# Nanobody mutations against a Bacteroidota alpha/beta hydrolase

Target, an alpha/beta hydrolase family protein: MQVIFIQGAGEGAYEWDQPLVQSLQQQLQAGISFHYPPMPQEEAPGYQLWKTAILQELEAGEAPLVLIGHSLGGSVLLKLLSEEKVQKKIRALFLVSVPFWGEAEWQSPEFMLKDDFAKRLPAIDPVFIYHAEDDEVVDFAHHQRYAASLPRAVVRTFRQGGHEMVAAAKTLSDDINQLR

Starting nanobody: QVQLVESGGGSVQAGGSLRLSCAASGRTNYLFAYAWFRQAPGKERENVAVISTFDGSTYYAESVKGRFTISRDNAKNTVYLQMNSLKPEDTAVYYCAAKYGTNVNKLRPSDYLYWGQGTQVTVSS

The site consisted mostly of loops, with both chains numbered sequentially here. Binder CDR1 lay against target A9, G10, W16, W106, V137, H163 and E164. CDR2 met a hydrophobic patch of P45, L72, W101 and F111, while CDR3 followed the target's A104–Q107 loop.

All structures and effects came from a prediction model, and real binding may differ. Each step mutated the parent, the best design so far.

## Step 1: N29D + T102R

N29D + T102R hurt predicted binding badly. Binder N29 had touched target W16, and T102 had packed on W101 and hydrogen-bonded to the E105 and Q107 backbone. No reliable pose emerged, leaving either new charge, or arginine's bulk, suspect.

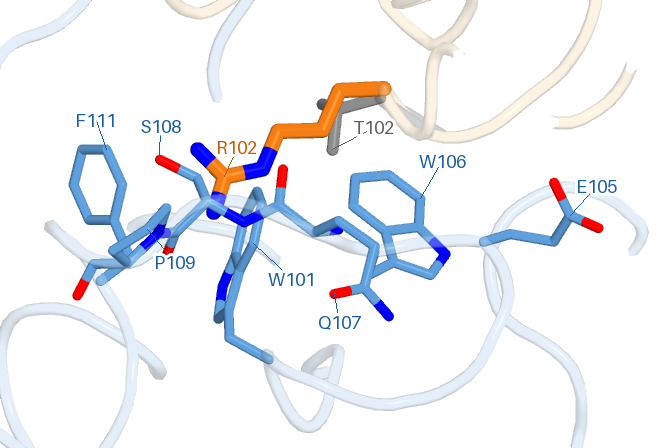
T102R overlaid on the parent's pose near target W101, E105 and Q107, with the old side chain gray, the new orange and the target blue. Throughout, dashed lines are the polar contacts of just the one model drawn; the text follows the consensus of the predictions, so the two can differ.

## Step 2: R27H + Y100N + N103E

For R27H + Y100N + N103E, the computed consequence was a large loss, with no dependable pose. Binder R27 had salt-bridged target E164, Y100 had covered E136 and V137, and N103 had bonded to the A104–E105 backbone. Removing a cation and adding an anion probably suited this acidic surface poorly.

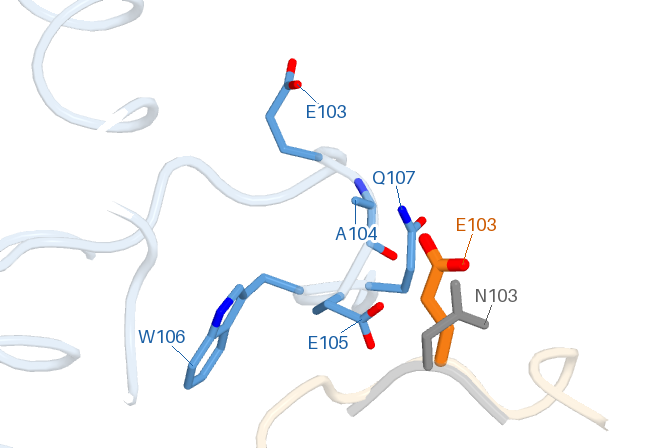
N103E overlaid on the parent's pose near target A104, E105 and Q107.

## Step 3: F54M + D55E

With F54M + D55E, modelled binding appeared about unchanged, and the parent stayed. Methionine kept target P45, W101 and F111 but lost packing on L72 and S108. The longer E55 hydrogen-bonded to target S108, which aspartate had only grazed, so the effects may have cancelled.

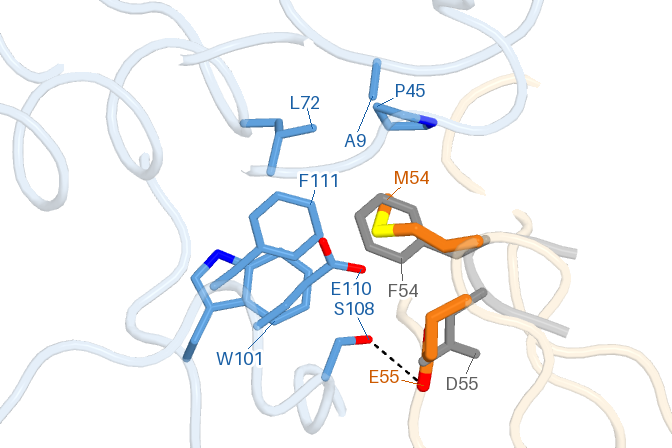
F54M + D55E near target P45, L72, W101, S108 and F111.

## Step 4: T28V + K106R

Predicted affinity after T28V + K106R stood above the parent's, and both were carried forward. Binder R106 kept lysine's salt bridge to target E105, packed against it and bonded to the A104 backbone, plausibly through its broader guanidinium group. V28 lost threonine's faint touch on target W16, and binder Y30 released G8 and A9. Neither mutation was tested alone.

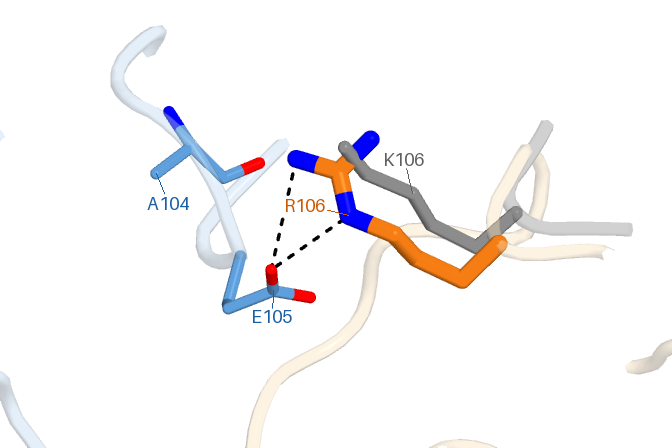
K106R beside target A104 and E105.

## Step 5: N29S + F32L + R106L

The takeaway for N29S + F32L + R106L was that predicted binding deteriorated sharply. Binder N29 had met target W16, F32 had covered A9, G10 and W106, and R106 had paired with E105. The pose became uncertain, perhaps because leucine supplied neither the ring nor the charge.

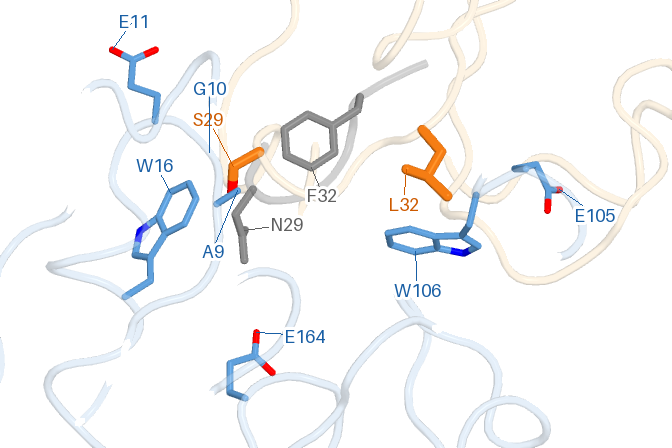
N29S + F32L near target A9, G10, W16 and W106.

## Step 6: G101I

After G101I, computed affinity was far lower, with no credible pose. Binder G101 had only brushed target E105 and W106. Isoleucine may have lacked room, or prevented a backbone shape that glycine allows.

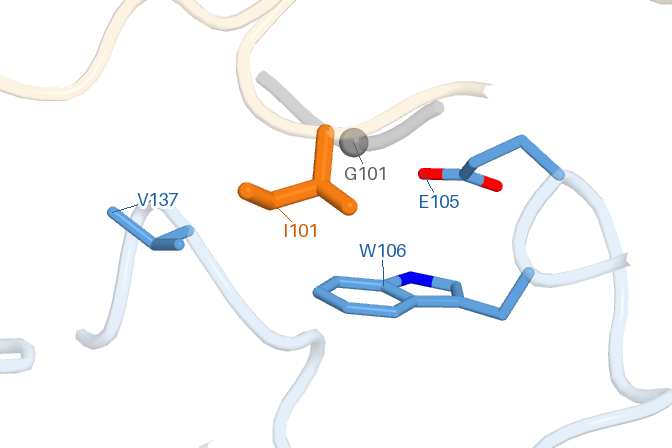
G101I near target E105, W106 and V137.

## Step 7: F32Y + F54W

F32Y + F54W hurt predicted binding. Binder Y32 kept target W106 but lost A9 and G10, while W54 retained the hydrophobic patch and added a hydrogen bond to S108. The contacts suggested a poor fit for tyrosine's hydroxyl, although the pair was not separated.

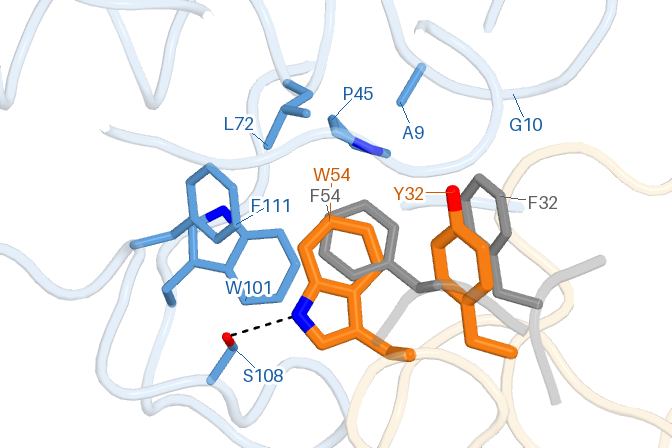
F54W + F32Y near target A9, G10, P45, W101 and S108.

## Step 8: N29V

N29V brought a predicted gain in complex formation and joined the parent. Asparagine had packed only on target W16, whereas valine also reached G10 and A13, suggesting that this nonpolar spot suited a compact hydrophobe. Binder R27 gained a salt bridge to target E136, and framework N74 met target E43.

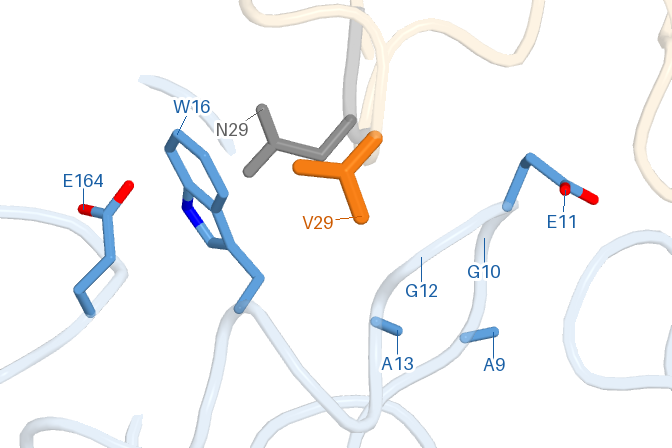
N29V beside target G10, A13 and W16.

## Step 9: R27S + Y30W + T53I

With R27S + Y30W + T53I, modelled binding appeared diminished. Serine gave up arginine's packing on target W16 and salt bridges to E136 and E164, the likeliest cost. Binder W30 kept tyrosine's contacts with target W16, V137 and H163, and I53, like threonine, merely skimmed target E43.

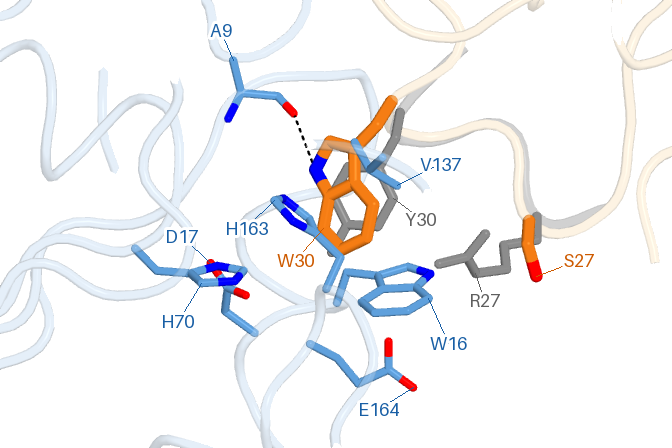
Y30W + R27S near target W16, V137, H163 and E164.

## Step 10: F54L

Predicted affinity after F54L stood below the parent's. Leucine held target P45, W101 and F111 but missed L72, so it probably filled the patch less well. Methionine had also missed L72 without a net penalty, though alongside D55E.

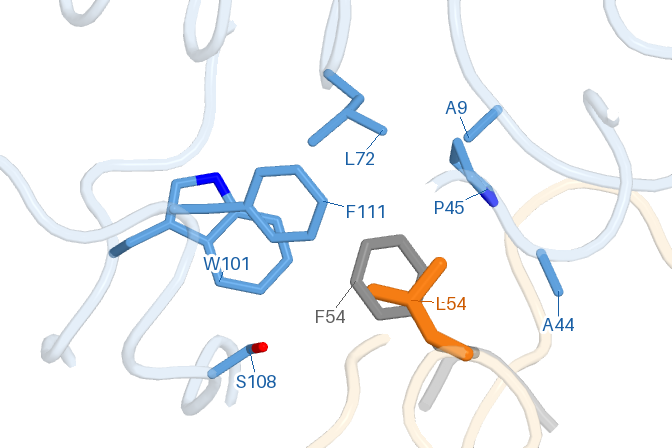
F54L near target P45, L72, W101 and F111.

## Step 11: Y30N + G101L + L113P

The upshot of Y30N + G101L + L113P was a steep fall in predicted binding, with no trustworthy pose. The binder lost the ring that had lain against target W16, V137 and H163, and again gained bulk at 101, beside target E105 and W106. L113 had made no lasting contact, but proline could have distorted CDR3.

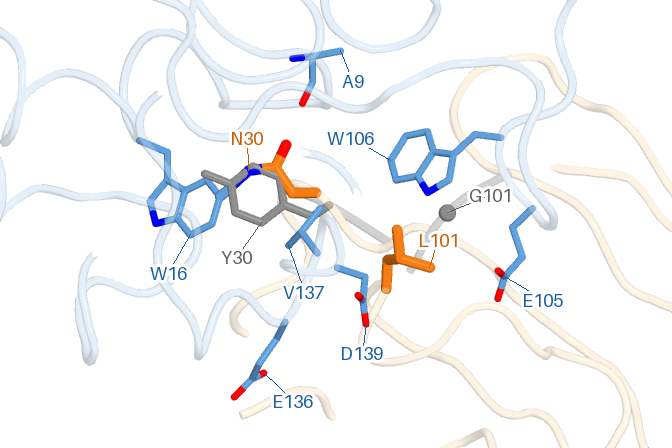
Y30N + G101L near target W16, E105, W106 and V137.

## Step 12: F32W

After F32W, computed affinity was much lower. Tryptophan kept target A9 but lost G10 and W106, while binder V29 lost target G10 and F54 lost L72. The larger ring apparently did not fit and disturbed the surrounding packing.

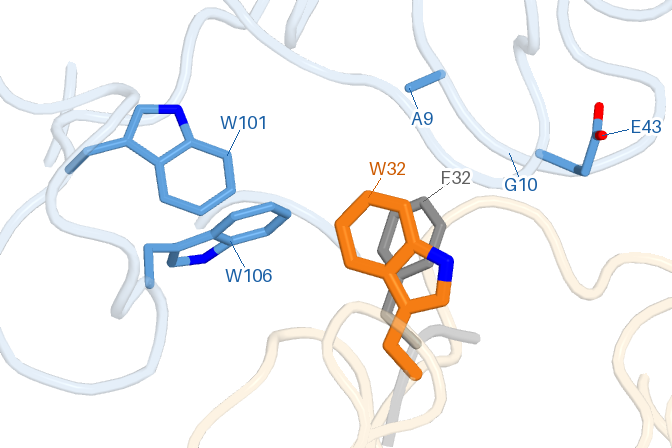
F32W near target A9, G10 and W106.

## Step 13: N103G

N103G hurt predicted binding. Glycine preserved the backbone hydrogen bond to target E105 but lost the bond to A104 and packing on E105 and Q107. Binder F32 also left target W106. The asparagine side chain probably helped seat CDR3.

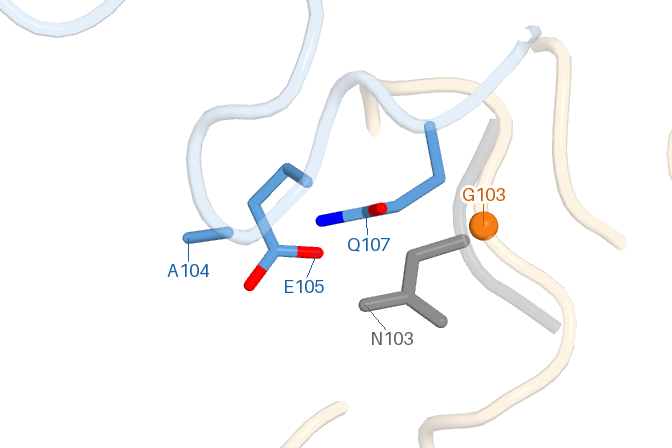
N103G beside target A104, E105 and Q107.

## Step 14: Y30W + A33L + L113D

Y30W + A33L + L113D produced a computed gain, and all were kept. Binder W30 retained target W16, V137 and H163, added H70 and E164, and hydrogen-bonded to the A9 backbone. Binder positions 33 and 113 had no stable target contact before or after. W30 had not spread this far in step 9, so its benefit may have depended on R27 or on indirect help from the accompanying mutations.

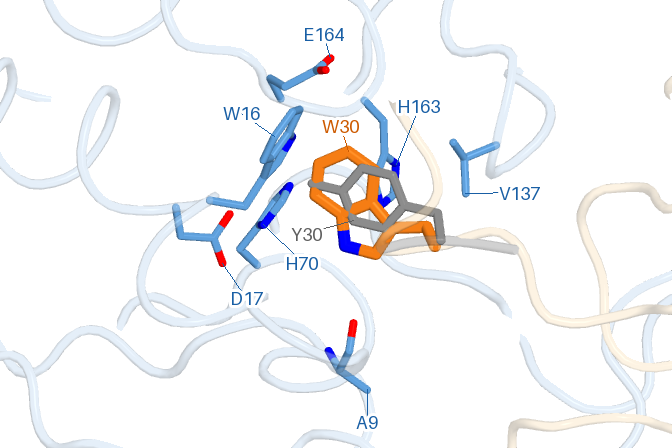
Y30W near target A9, W16, H70, V137, H163 and E164.

## Step 15: R106W

With R106W, modelled binding appeared weaker. The binder's new tryptophan packed on target A104 and E105 but lost arginine's hydrogen bond and salt bridge. Binder K99 also lost its bridge to E105. Packing apparently could not replace charge pairing here.

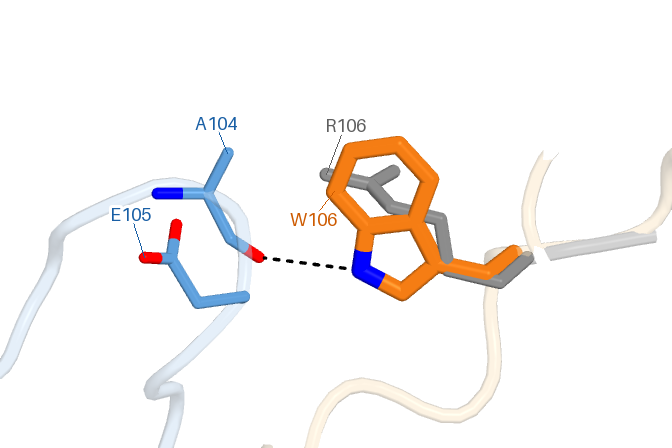
R106W beside target A104 and E105.

## The final design

The best design came from step 14, carrying T28V + N29V + Y30W + A33L + K106R + L113D. It had a confidently modelled interface and far better predicted binding than the start.

Final sequence: QVQLVESGGGSVQAGGSLRLSCAASGRVVWLFLYAWFRQAPGKERENVAVISTFDGSTYYAESVKGRFTISRDNAKNTVYLQMNSLKPEDTAVYYCAAKYGTNVNRLRPSDYDYWGQGTQVTVSS

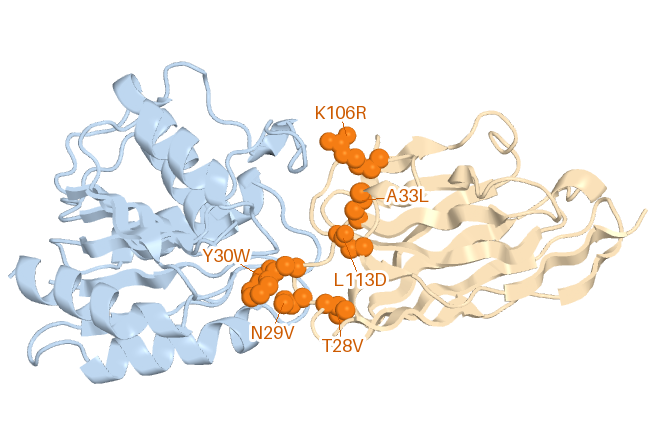
The final complex, target pale blue and binder pale orange, with side chains changed from the start as orange spheres.

## What the target wanted

The predictions favored hydrophobic packing flanked by positive charge. In CDR1, that meant a compact V29 against target G10, A13 and W16, a large aromatic at 30 against V137 and H163, and phenylalanine at 32 against A9, G10 and W106. Binder F54 suited the patch around target L72 and W101, though methionine was tolerated alongside D55E.

Binder R27 paired with target E136 and E164, and K99 and R106 with E105. In CDR3, G101 seemed to need to stay small, while T102 and N103 hydrogen-bonded along the target's loop backbone. Binder Y100 covered target E136 and V137, but was never tested alone.

The predictions argued against tryptophan at binder 32, leucine at 54, bulk at 101, stripping the side chain from 103, and losing the positive charge at 106 or, less certainly, at 27.